# Side-chain edits in a minibinder against a DUF2262 protein

The target was a DUF2262 domain-containing protein from Nostocales.

Target sequence: MSKKTIKNEVLGELVWDSDLDCWSSKVEITPGNIVNLSVDIEDVETSAVIERASHSFTRIQKQEVNLRRCAANQLLDLYNHTWNDGDEIDCPTFMKLIKLEEVHFNSNGSANLYYDDGDLFWGHTIILSIDCDGAFKDANIAG

Starting binder: RRFNAEFMAEERVARLRIAKLTPANQAIYQQRAADLVSQFQSGEIADNDLLAEKLQELGKRIREAKRQQ

Here is the predicted structure of the unmutated complex.
């Protein structure tokens, strides 16, 4: 099967991933920080989904630090009281240790952000849920 | 066969974790992940809940492998 690509000014060069049924690329979300990006189409028209994802990505770019702060606000106490095997840490330290690895868009423009946990949760992945209007919904641990 | 959202999220997590392993371990765990997909598509793994459970167990093995590196 030939490789399918879509070139997009915001989302970069999207390549079809037949294993996950999504479009994928690599993008610079903040200076010096390249992340994976994926977009589900489902049963929605492709150009409409890509346009929604582009707008959502731009909003996420502008607020990424705030999204990390929201994750810390939700998960820091869990770390300090349940997962921590040393001294407590503060919010800035939590935020510094986690690293964004992938932004995944659903067809409606909502997103999941996948963070390396900086070993805070023993090698699990932190996943933030962002609604289609760009608002933080939830942060969870997976993996 | 169609994969549910839980499987798709777990598969993305697995890919991110495997990428941090040594090349030898990457090859091992990429094949194990591919085997689970094949088993689901063939019907050997009967449903999405069982597939998701097996991916979570694979995730545990991947974390253990990384700790030993």

All structures and binding changes described here were predicted by computation, and none was observed in an experiment.

## R12→F + R17→I

Following R12→F + R17→I, the complex showed about the same predicted binding. In the binder's first helix, R12 had formed salt bridges with target D40 and E102, hydrogen-bonded to H104, and rested against L20, H104 and Y114. Phenylalanine kept that packing and added target S38 and E102, but made no polar bonds.

Binder R17 had paired with target D116 and bonded to the backbone of G123 and H124, whereas isoleucine only grazed the surface. Elsewhere, binder R2 gained a salt bridge to target E42, and binder R15 lost one to target D19. Gains may have offset losses, so neither edit could be called neutral alone. The starting binder remained the working design.

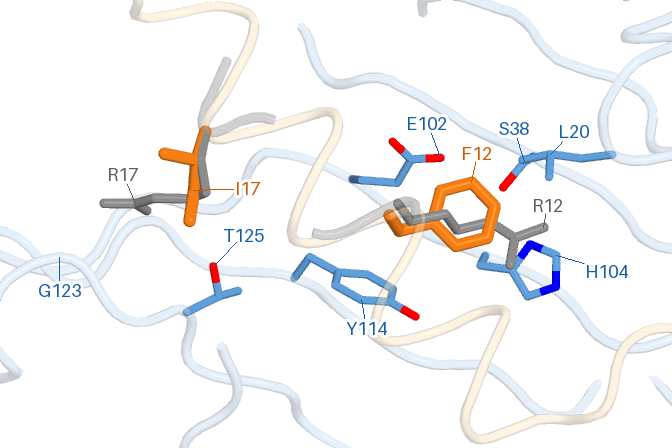
R12→F + R17→I, with old side chains in gray, new ones in orange, and target residues including E102, Y114 and T125 in blue. In every panel, a dashed line is a polar contact in that particular model; the text counts only contacts that most of the models share.

## R12→H + R63→T

Compared with the working design, the binder carrying R12→H + R63→T showed a large loss of predicted affinity. Histidine hydrogen-bonded to target E102 and H104 but replaced neither salt bridge. In the binder's third helix, R63 had lain against target G123 and H124 and bonded to the G143 backbone, while the short threonine found no lasting contact.

The binder also shifted, and its R15 left target D17 and D19 for E102. Either edit could have driven the loss.

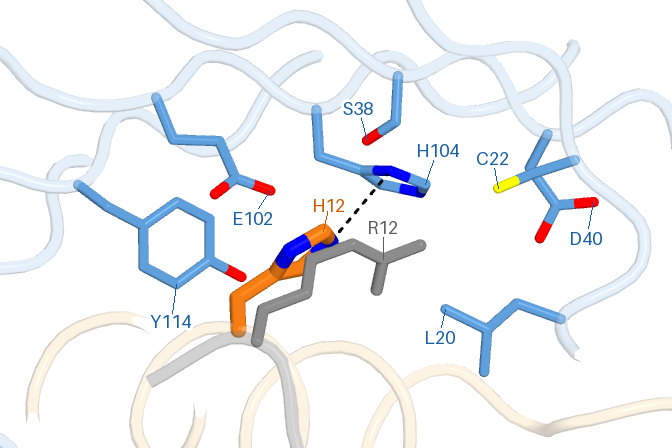
R12→H beside target D40, E102, H104 and Y114.

## R12→Q

Per the model, binding moved downward after R12→Q. Glutamine hydrogen-bonded to target E102 and still touched Y114, but lost L20, D40 and H104. Binder R15 also lost its bridge to target D19. A shorter, neutral side chain apparently covered only part of this acidic and aromatic patch.

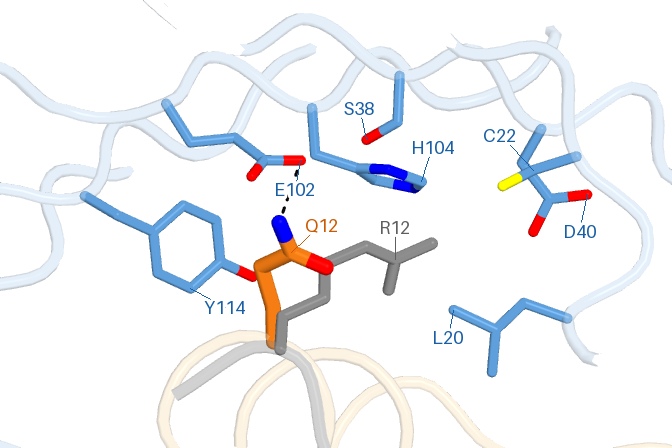
R12→Q among target L20, D40, E102 and Y114.

## L16→F + R17→F

For the L16→F + R17→F mutant, predicted affinity declined sharply. Binder L16, in the first helix, had nestled against target E101 and Y114, while binder R17 had supplied a salt bridge and backbone hydrogen bonds. With two rings in their place, the binder could not be positioned reliably, leaving no new contacts to interpret.

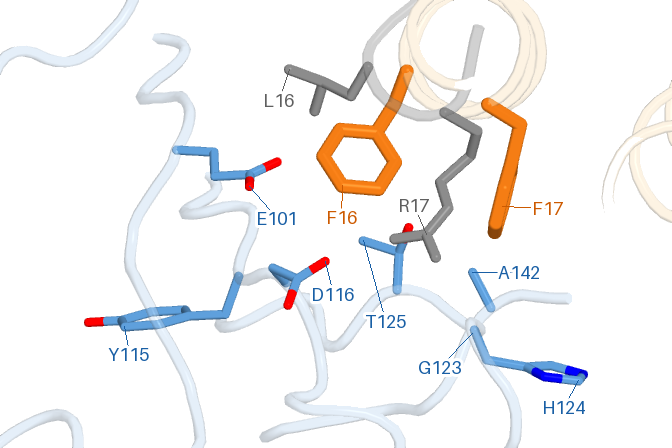
L16→F + R17→F near target E101, D116 and G123.

## L16→Y

Following L16→Y alone, modelled binding was severely impaired. Again the binder's placement was uncertain. The space beside target E101 and Y114 may suit leucine better than a bulky ring, an inference that also fitted the preceding mutant.

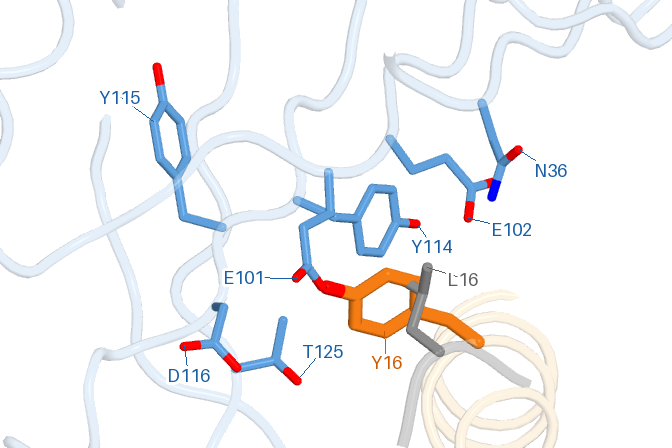
L16→Y near target E101, E102 and Y114.

## K60→A

Against the working design, K60→A brought essentially no change in predicted affinity. This third-helix lysine had only brushed target G143, so alanine probably removed little of value. Binder R17 gained a hydrogen bond to the target's G143 backbone without evident benefit, and the edit was not kept.

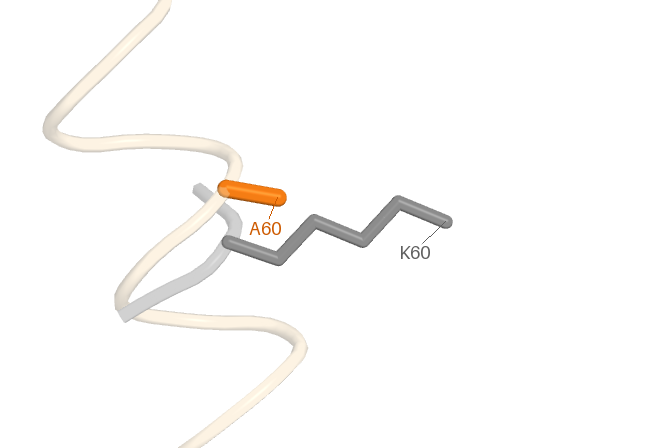
K60→A, with no target residue near enough to draw.

## R12→L

Computed binding fell steeply after R12→L. No dependable bound arrangement emerged. Leucine lacks arginine's charge and hydrogen-bond donors, as well as the flat face shared by arginine and phenylalanine. Hydrophobicity alone seemed insufficient beside target D40, E102 and H104.

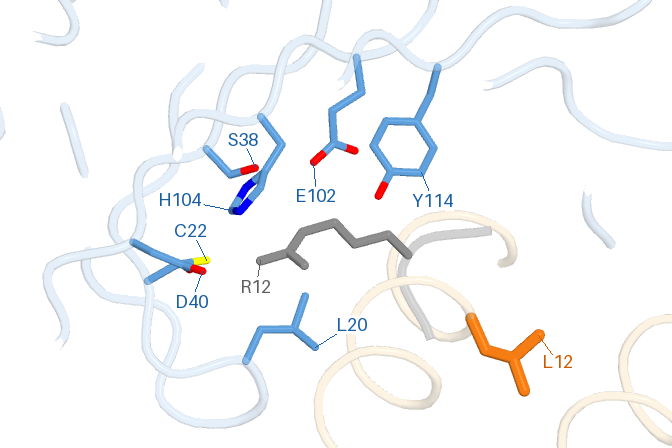
The R12→L mutant laid onto the earlier pose, near target D40, E102 and H104.

## R12→L + R15→M

For R12→L + R15→M, predicted affinity dropped far below that of the working design. Binder R15 had bridged target D17 and D19 from the first helix, which neutral methionine cannot do. The complex could not be modelled with confidence, and since R12→L was already very costly, the effect of R15→M remained unknown.

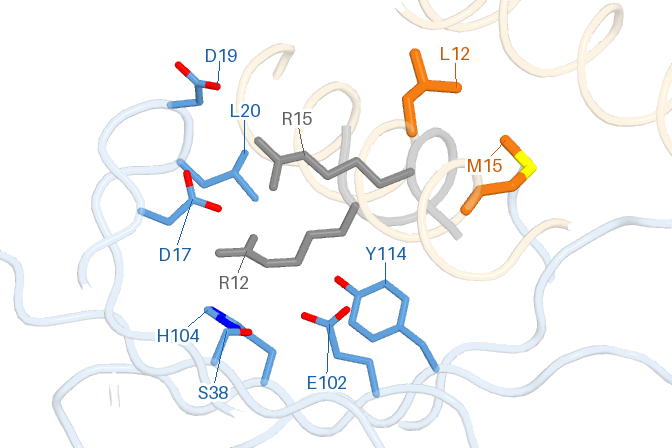
The R12→L + R15→M mutant laid onto the earlier pose, near target D17, D19 and E102.

## R17→Q

Following R17→Q, the complex showed improved predicted binding. Glutamine gave up the salt bridge to target D116 and the backbone bond to H124, kept the bond to G123, and added one to T125. A compact amide may have fitted these partners better, particularly as binder K20 already paired with target D116. This mutant became the working design.

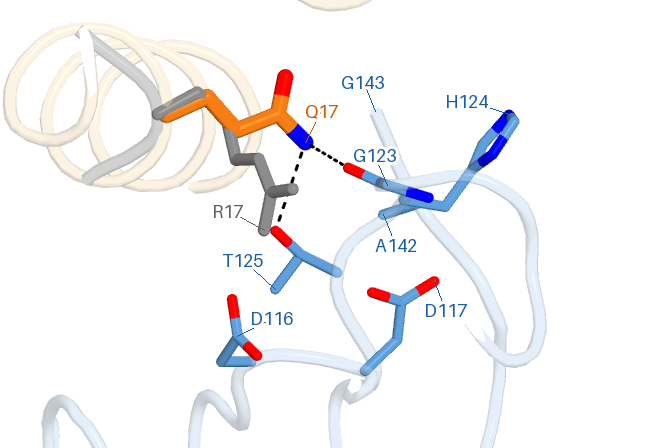
R17→Q with target D116, G123, H124 and T125.

## A9→W

Compared with the new working design, the binder carrying A9→W lost predicted affinity. Alanine, in the first helix, had made slight contact with target Y114, whereas tryptophan leaned on G143. Binder R12 gained packing against target E102 but lost its D40 salt bridge, and binder L16 parted from target E101. The large ring may have disturbed how its neighbours sat.

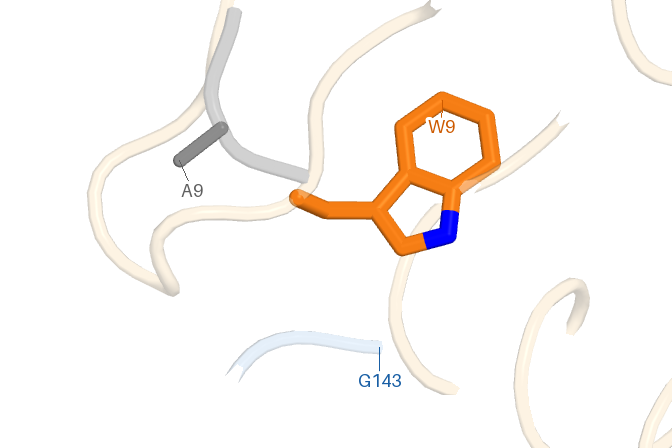
A9→W beside target G143, with the old binder laid onto the new pose.

## E10→L + E11→R

In the model, binding moved upward after E10→L + E11→R. Both positions lay in the first helix. Position 10 only skimmed target A142 and G143, before and after. R11 kept the contact with target L20 and added a salt bridge and a backbone hydrogen bond to D19, while binder L16 lost touch with target E101.

The new bonds offered a plausible explanation, but both edits removed negative charge near an acidic target, and neither was tested alone. Both entered the working design.

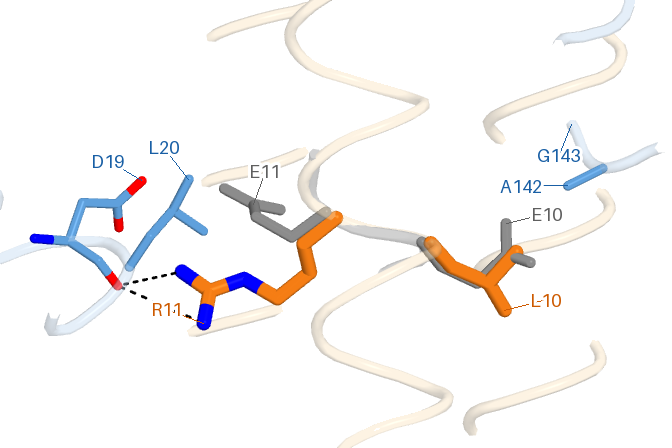
E10→L + E11→R with target D19, L20, A142 and G143.

## A9→Q + Q31→R

For the A9→Q + Q31→R mutant, predicted affinity held steady. Q9 reached target Y114 and I127, while position 31, in the binder's second helix, had no consistent partner in either form. Position 9 seemed to accommodate glutamine more easily than tryptophan, but the pair offered no advantage and was set aside.

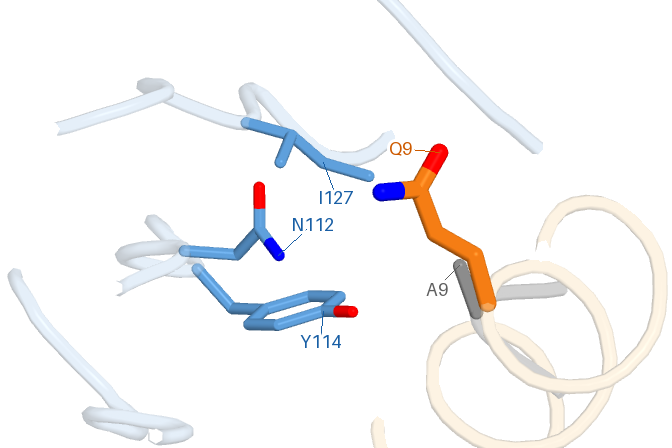
A9→Q beside target N112, Y114 and I127.

## R63→Y

Following R63→Y, predicted binding was greatly impaired. Tyrosine still lay against target G123 and H124, and added packing and a backbone hydrogen bond at W122, but the bond to G143 disappeared. Binder K66 also gained a bond to the target's G123 backbone.

These additions did not explain the drop. G143 ends the target chain shown, so a positive side chain reaching that terminus may have mattered more.

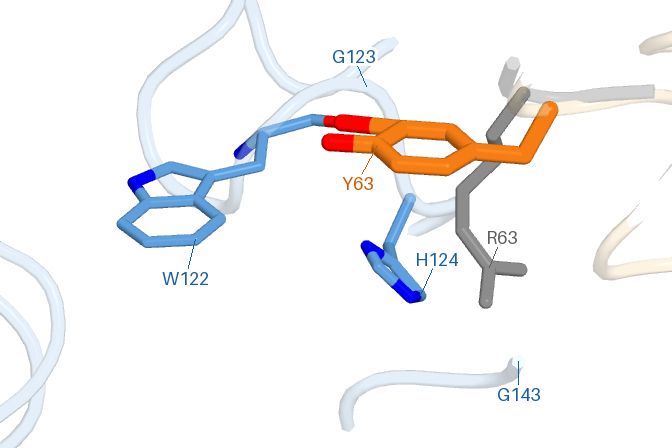
R63→Y with target W122, G123, H124 and G143.

## Q69→E

Relative to the working design, Q69→E produced no appreciable change in expected affinity. The binder's last residue did not engage the target as either an amide or an acid, and the edit was not carried forward.

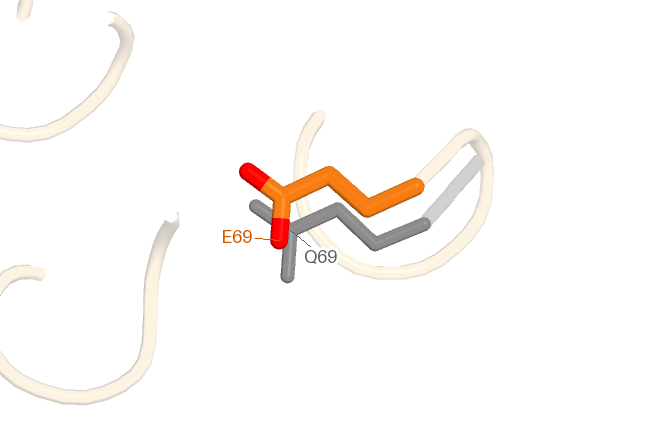
Q69→E, with no target residue close enough to show.

## M8→D + R63→K

Modelled binding moved neither clearly up nor down after M8→D + R63→K. Aspartate loosened the contact that first-helix M8 had made with target L20. Lysine preserved the packing against target G123 and H124 and the bond to the G143 backbone, consistent with a preference for a long, positive side chain at position 63. Neither edit was retained.

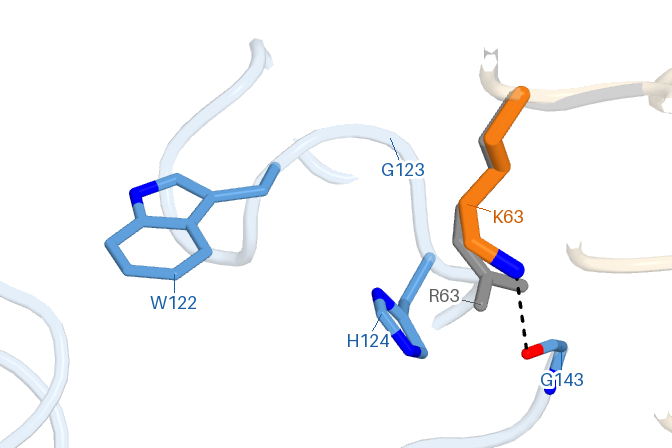
R63→K with target G123, H124 and G143.

## Q17→F + R63→Y

For Q17→F + R63→Y, computed affinity declined steeply. Phenylalanine rested on target G123 and H124 but could not replace glutamine's hydrogen bonds. Tyrosine bonded to target D119 this time and again missed G143. Because R63→Y alone had caused a large loss, the share due to Q17→F was unclear.

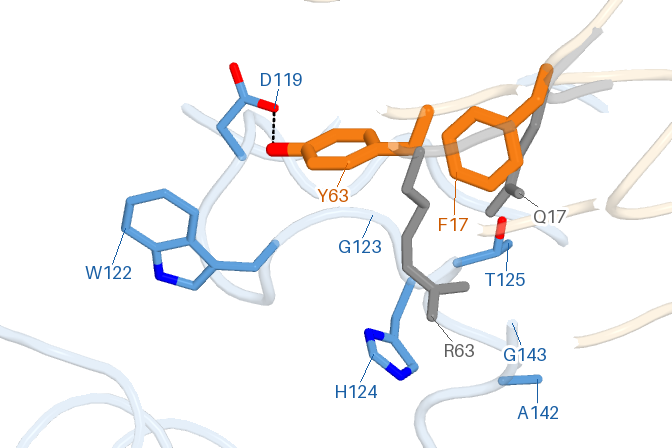
Q17→F + R63→Y with target D119, W122, G123 and H124.

## F7→V

Following F7→V, the complex showed stronger predicted binding. Neither side chain at this first-helix position held a persistent contact with the target, so the contacts did not explain the gain. The edit joined the working design.

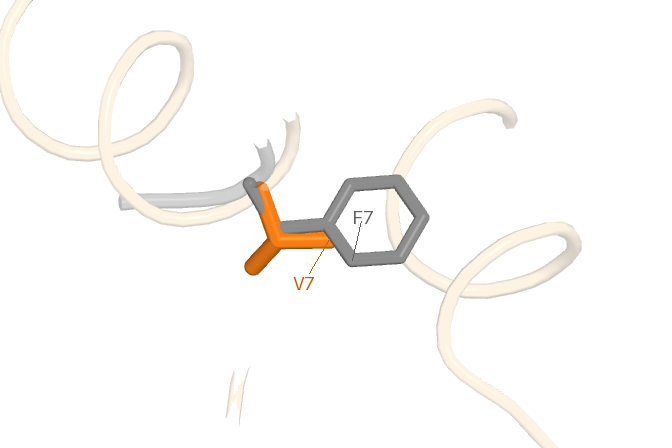
F7→V, with no target residue within drawing range.

## R12→E

Compared with the working design, the binder carrying R12→E showed a loss of predicted affinity. Glutamate still touched target E102 and Y114, but lost both salt bridges and the hydrogen bonds to S38 and H104. Its negative charge sat close to target E102, probably causing repulsion. Binder M8 also left target L20, and binder R11 lost its bonds to target D19. The edit was dropped.

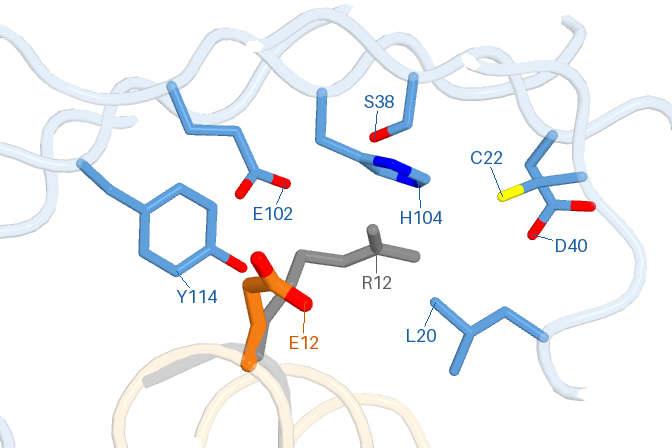
R12→E among target S38, D40, E102 and H104.

## The final design and the target's preferences

The best design combined F7→V + E10→L + E11→R + R17→Q. Its predicted binding was far better than that of the starting binder, and its interface was modelled with confidence.

Final binder: RRFNAEVMALRRVARLQIAKLTPANQAIYQQRAADLVSQFQSGEIADNDLLAEKLQELGKRIREAKRQQ

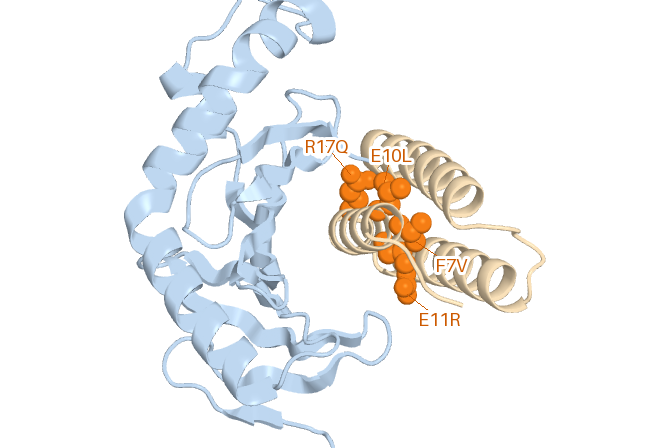
The whole final complex, with the target in pale blue, the binder in pale orange, and side chains that differ from the start as orange spheres.

The predictions favored a first helix that met the target's acids with positive side chains: R11 at target D19, R12 at D40 and E102, R15 at D17 and D19, and K20 at E101 and D116. Between them, binder M8 covered target L20, while binder V13 and L16 gave compact hydrophobic packing around target Y114. Position 17 fared best with a neutral amide bonding to target G123 and T125. Position 63 favored arginine, or apparently lysine, reaching target G143.

The predictions argued against leucine, glutamine or glutamate at binder position 12, tyrosine at 16 or 63, and tryptophan at 9.